Biochemist: The target is the bacterial large ribosomal subunit protein bL21: MLAVIKTGGKQYQVKAGDVLAIEKLPKSVAGDKVVFEQVLLLVDDKDNVTIGNPVVKDAKVEASIIKNYQDKKVTVVKYKAKTRYKRTVGHRQEQAQVKIEKIIS

The starting design is an 85-residue minibinder: SEVEEMAKGPLDPEVRDTFRKIAKALRMLEKVQGNPFIMMVLVERIMMEIGKAMRRARRAGESDVERAGKIAEQALEETRRILNQ

Folding the sequences together gives this model.
Amino acid sequence: MLAVIKTGGKQYQVKAGDVLAIEKLPKSVAGDKVVFEQVLLLVDDKDNVTIGNPVVKDAKVEASIIKNYQDKKVTVVKYKAKTRYKRTVGHRQEQAQVKIEKIIS
Amino acid sequence: SEVEEMAKGPLDPEVRDTFRKIAKALRMLEKVQGNPFIMMVLVERIMMEIGKAMRRARRAGESDVERAGKIAEQALEETRRILNQ
């Protein structure tokens, strides 16, 4: 069974047992159990496809938080010279590593 | 759809059923225009189901392989057409 979930403005294709990185969930800590209710697409064990309008009704994905961490981005070095400095500071995004436990439909 | 109509011919029942699922997925692919992520997931599913159809046709015999090959070509053509819209 396979699902597409939407969380943090991003979409993820998942199966039970998958470990993946997503945007950190608000007020979550390692060990927490979480439920994703925004299921956009579901493929059942008979390979039947269901597309949400906009979500698949009564579909849920249960997961657990393994850890929260920060992702490192590109850092552009600032320097002073005879020309104008350009600086781009890498954005650190809060990430969560999650394990997909069960897809419920 | 053309895939579903072609699948009504003489085929192993499992091969026919697989192409019926492919035809349904193609209809869904056309409906989700504007969602590139869902479209890509559906395309991957269609390619996997074509692979299953061809494996099942090989078990059924050479005439089923020939017929399934033509239907698979039609399914690929429809996939390509939808993606280019």

Where does it sit?

Structural biologist: Mostly against the target's strands. There the target offers nonpolar V4, L40, L41, V43, V49 and I51, along with Q11, Y12 and Q13 and the charged K46 and D47. The binder faces them with helices 2 and 3. Every structure and binding outcome here is a computational prediction, not an assay result.

Biochemist: We'll compare each mutant with the best design so far, the template. Tell me whether K52H, in binder helix 3, leaves binding better or worse.

Structural biologist: Worse, by prediction. K52 forms a salt bridge with target D47, and the mutant has no reliably modelled binding arrangement. Histidine is shorter and mostly neutral, so it probably cannot replace that charge pair.

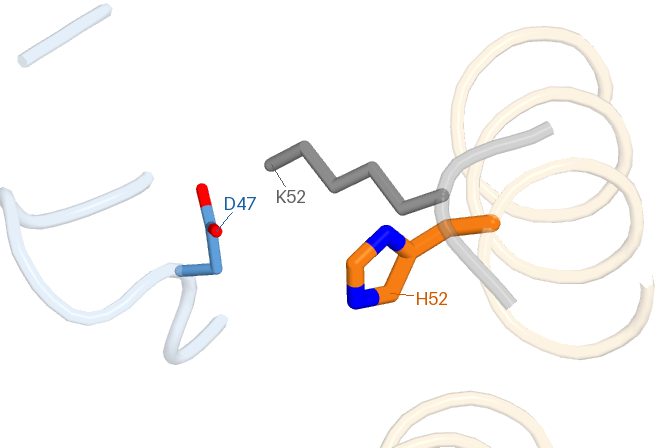
K52H beside target D47, with the old side chain gray, the new one orange and target residues blue. Dashes in these pictures mark polar contacts in a single prediction; the discussion ignores those that don't recur across predictions.

Biochemist: Would you expect F37H, also in helix 3, to help the binder engage the target?

Structural biologist: No, it should hinder engagement. F37 rests against target V4, Q11, Y12 and Q13, whereas with histidine the binder's placement is uncertain. A smaller, more polar ring may cover that patch less well.

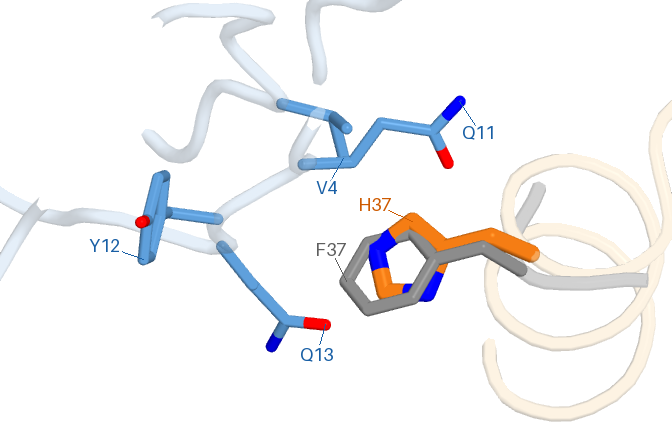
F37H with target V4, Q11, Y12 and Q13.

Biochemist: Does A7L, in helix 1, make the binder bind better?

Structural biologist: No, predicted binding stays about the same. Neither alanine nor leucine keeps in contact with the target, so the added nonpolar surface has no evident partner. The template is unchanged.

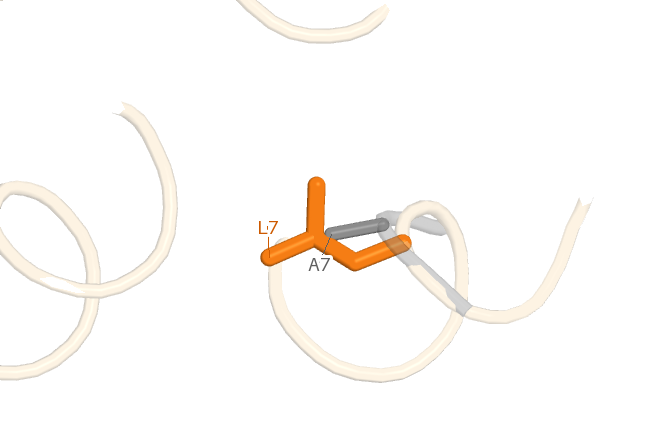
A7L, with no target residue near enough to draw.

Biochemist: Tell me whether V41S, in helix 3, binds better or worse than the template.

Structural biologist: It is predicted to bind worse. Binder V41 lies against target V4 and L41, and the serine mutant cannot be placed with confidence. A small hydroxyl-bearing side chain is probably a poor partner for those hydrocarbons.

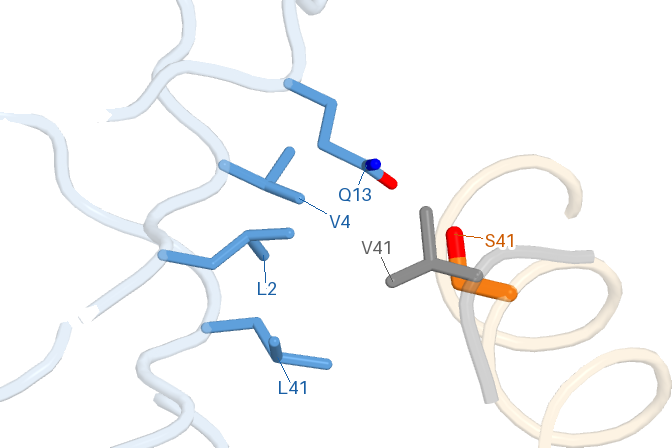
V41S with target L2, V4, Q13 and L41.

Biochemist: Would you expect I38L, in helix 3, to help engagement?

Structural biologist: Yes, the predicted gain is large. I38 touches target V4 and L41; leucine keeps both and also reaches target L40. The side chains are the same size but branch differently, so shape is the likely reason, perhaps aided by leucine's greater preference for helices. I38L joins the template.

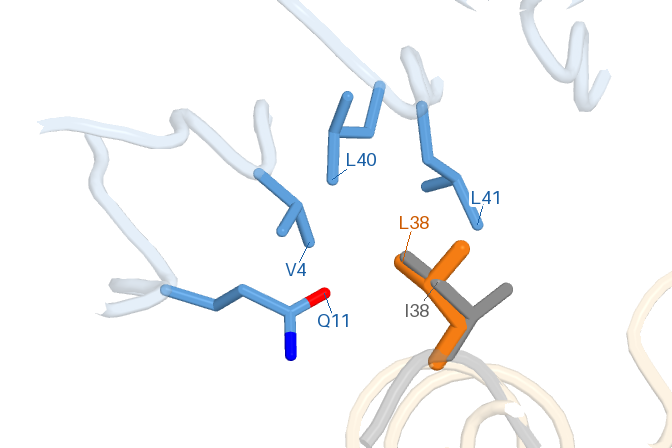
I38L with target V4, Q11, L40 and L41.

Biochemist: Quick question: does V32L, in helix 2, improve binding?

Structural biologist: No, it binds worse in the predictions. Both side chains meet target I51, but in the mutant, binder L42 loses its contact with target L41. The extra bulk may shift how the helices sit, so V32 stays.

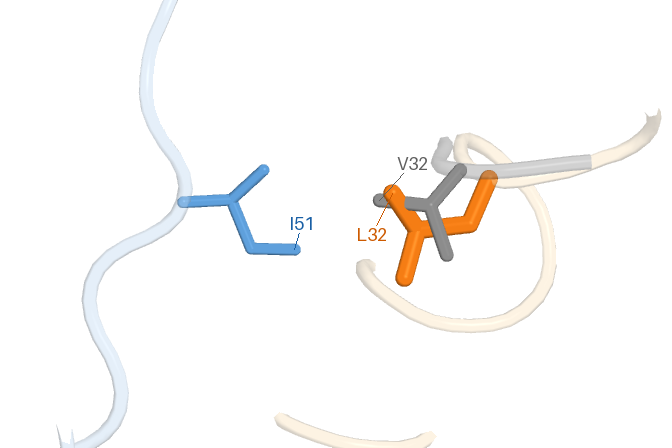
V32L beside target I51.

Biochemist: Does E44L, in helix 3, leave binding better or worse?

Structural biologist: Worse, as modelled. E44 only grazes target Q13, and leucine makes no lasting contact with the target. So faint a contact doesn't really explain the decline.

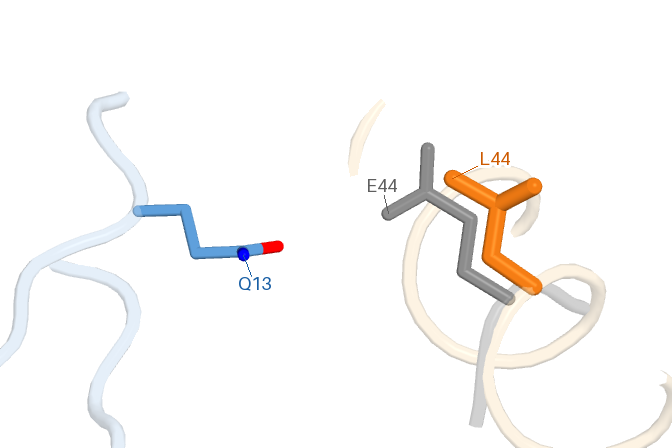
E44L beside target Q13.

Biochemist: Would you expect K21L, in helix 2, to help the binder engage?

Structural biologist: No, I'd expect it to hinder engagement severely. K21 donates a hydrogen bond to the backbone of target K46. Leucine's side chain cannot, and merely brushes target K46, D47 and N48. Binder R45 gains some packing against target D47, but that apparently falls well short of replacing the bond.

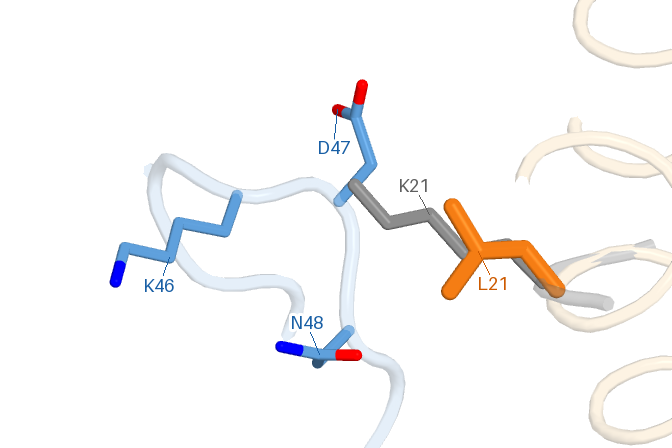
K21L with target K46, D47 and N48.

Biochemist: Back in helix 3, does V41H make binding better?

Structural biologist: No, predicted binding is far worse. Valine's fit against target V4 and L41 gives way to a complex too uncertain to describe. Since small serine and bulky histidine both do worse, I infer that the position prefers something compact and nonpolar.

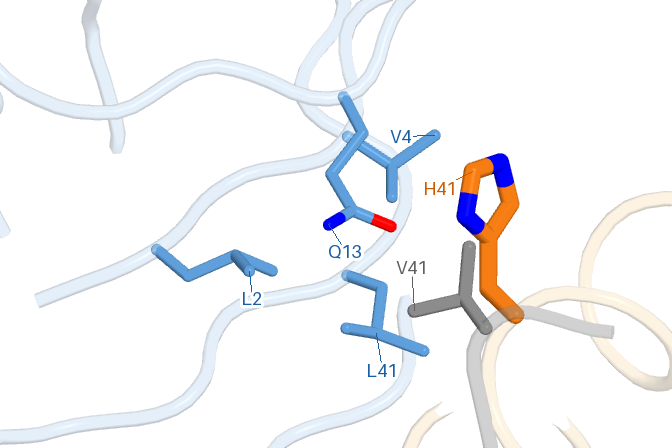
V41H with target L2, V4, Q13 and L41.

Biochemist: Tell me whether K52H is better or worse now that the template carries L38.

Structural biologist: Worse again, by prediction. The salt bridge from K52 to target D47 disappears, and histidine finds no stable partner, although binder R45 gains packing against D47. A loss in both backgrounds supports the value of lysine's reach and charge.

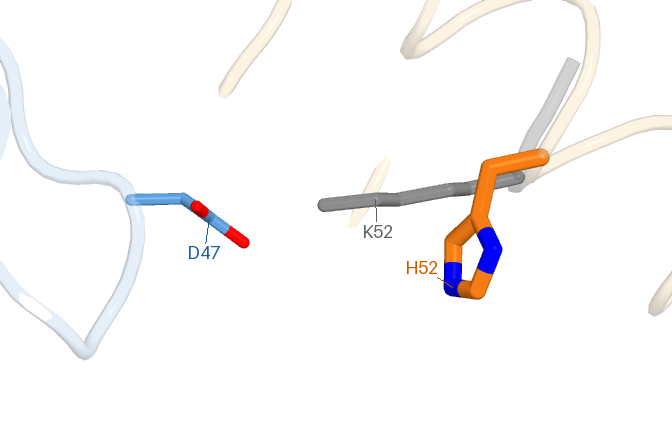
K52H in the L38 template, beside target D47.

Biochemist: Would you expect M28D, in helix 2, to help engagement?

Structural biologist: Yes, it is predicted to help. M28 touches target V49 and I51, while aspartate keeps only I51. However, binder K24 now hydrogen-bonds to the backbone of target V49. Aspartate sits a helical turn from that lysine and might orient it or leave it more room, which could outweigh the lost packing. M28D is carried forward.

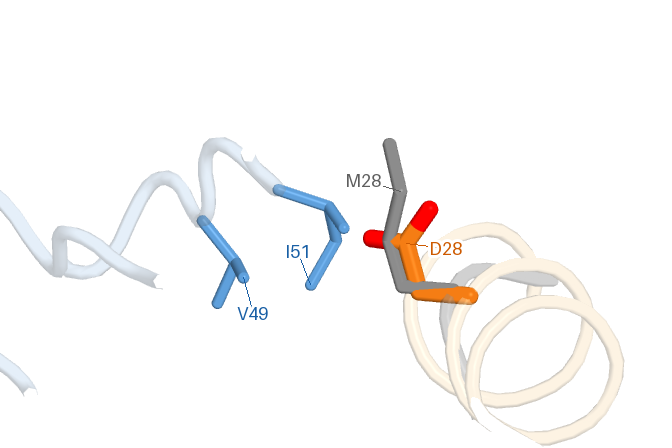
M28D with target V49 and I51.

Biochemist: Does F37W, in helix 3, make the binder bind better?

Structural biologist: No, computed binding is much worse. Phenylalanine nestles against target V4, Q11, Y12 and Q13, but tryptophan yields no trustworthy arrangement. Its double ring may be too large. Taken with histidine, it suggests that being aromatic isn't enough.

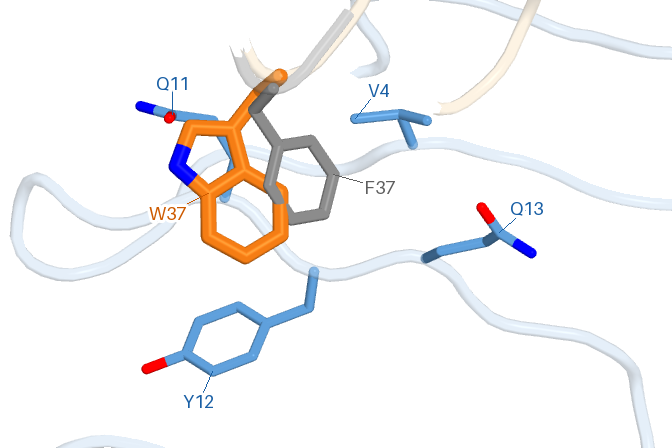
F37W with target V4, Q11, Y12 and Q13.

Biochemist: Tell me whether N35I, in the loop between helices 2 and 3, leaves binding better or worse.

Structural biologist: Far worse, in the predictions. N35 hydrogen-bonds to target Q11, whereas isoleucine has no polar side-chain group and makes no persistent target contact. Losing that bond is a plausible cause, and the branched side chain may also suit the loop poorly.

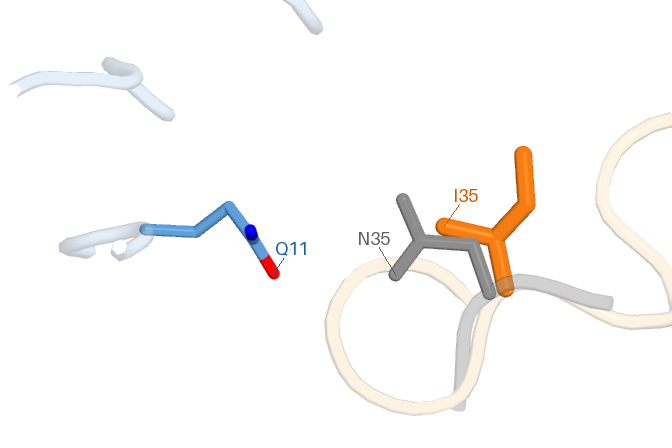
N35I beside target Q11.

Biochemist: Would you expect R45I, in helix 3, to help the binder engage?

Structural biologist: Yes, I'd expect it to help. In the template, R45 touches target V43 and forms a salt bridge with target D47. Isoleucine instead lies against target V49, and binder K31 gains contact with target I51. The new packing seems worth more than that salt bridge, perhaps because binder K52 remains to pair with D47. R45I enters the template.

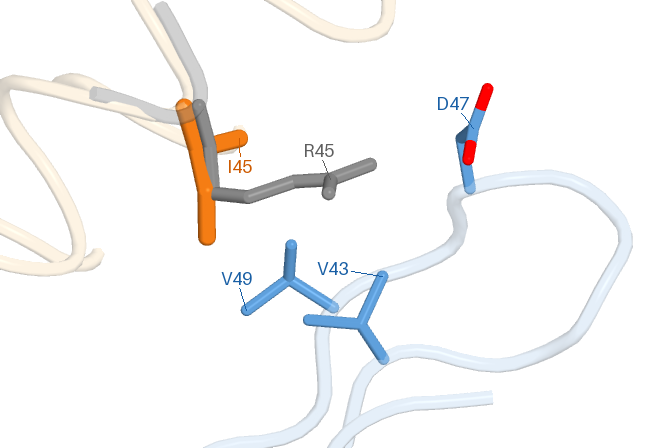
R45I with target V43, D47 and V49.

Biochemist: Quick question: does E49L, a turn further along helix 3, improve binding?

Structural biologist: Yes, predicted binding goes up. Binder E49 puts a negative charge near the equally negative target D47. Leucine removes that likely repulsion and rests against D47. Binder K21 also gains contact with D47, and binder I45 with target V43, so both charge relief and closer packing may contribute. The template takes E49L.

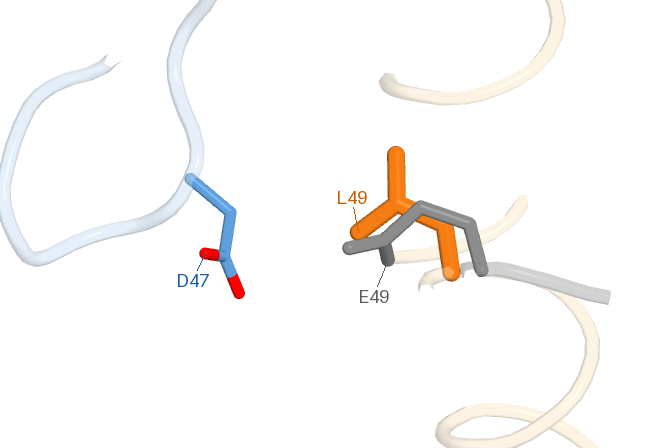
E49L beside target D47.

Biochemist: Does F37I, in helix 3, bind better or worse than this template?

Structural biologist: Worse, as computed. Isoleucine retains the contact with target Q11 but loses those F37 makes with V4, Y12 and Q13. A short, branched side chain apparently cannot span the patch as the flat ring does, so F37 stays.

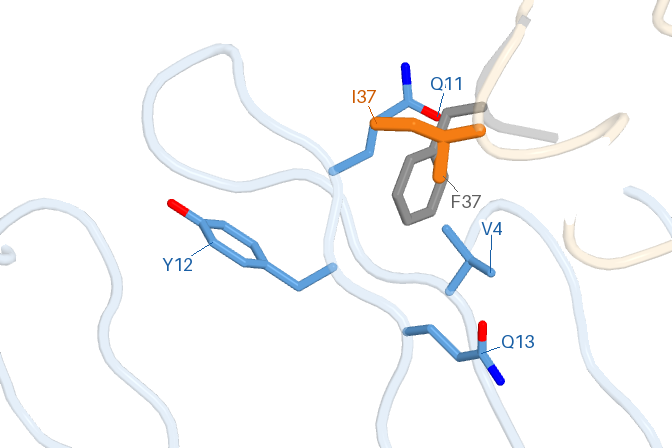
F37I with target V4, Q11, Y12 and Q13.

Biochemist: Which design ranks best overall?

Structural biologist: The one carrying M28D/I38L/R45I/E49L. It is predicted to bind far better than the start, and its interface is modelled with confidence. Its sequence is: SEVEEMAKGPLDPEVRDTFRKIAKALRDLEKVQGNPFLMMVLVEIIMMLIGKAMRRARRAGESDVERAGKIAEQALEETRRILNQ

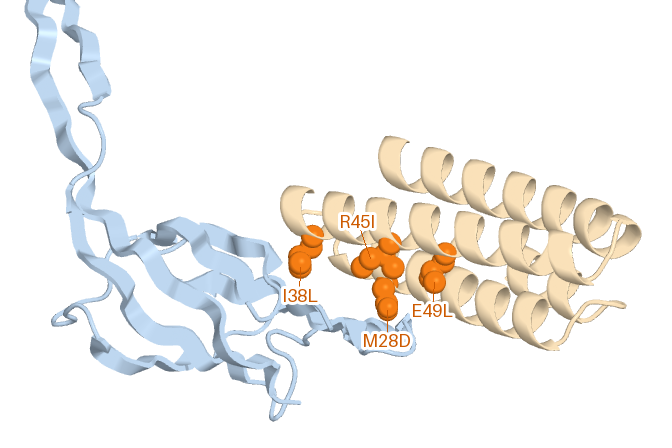
The whole final complex, with the target pale blue, the binder pale orange and the M28D/I38L/R45I/E49L side chains as orange spheres.

Biochemist: So what does this target want from a binder?

Structural biologist: The predictions favor a closely fitted nonpolar face on binder helix 3. That means phenylalanine at 37 over target V4 and Q11 through Q13, leucine at 38 reaching target L40, compact valine at 41 against target V4 and L41, and isoleucine at 45 against target V43 and V49. On helix 2, valine at 32 is preferred to leucine beside target I51.

Around that face, they favor specific polar partners: binder K21 and K24 bonding to the target backbone, N35 bonding to target Q11, and K52 pairing with target D47. Aspartate is preferred to methionine at binder position 28, possibly through its effect on K24, and uncharged leucine is preferred at 49.

They argue against an acidic side chain at 49 facing target D47, polar replacements for binder V41, extra bulk at 32, and histidine, tryptophan or isoleucine at 37. Nor do they reward hydrophobicity everywhere. It is predicted to help at binder positions 45 and 49, to make little difference at 7, and to hurt at 44 and especially at 21 and 35, where it costs a hydrogen bond.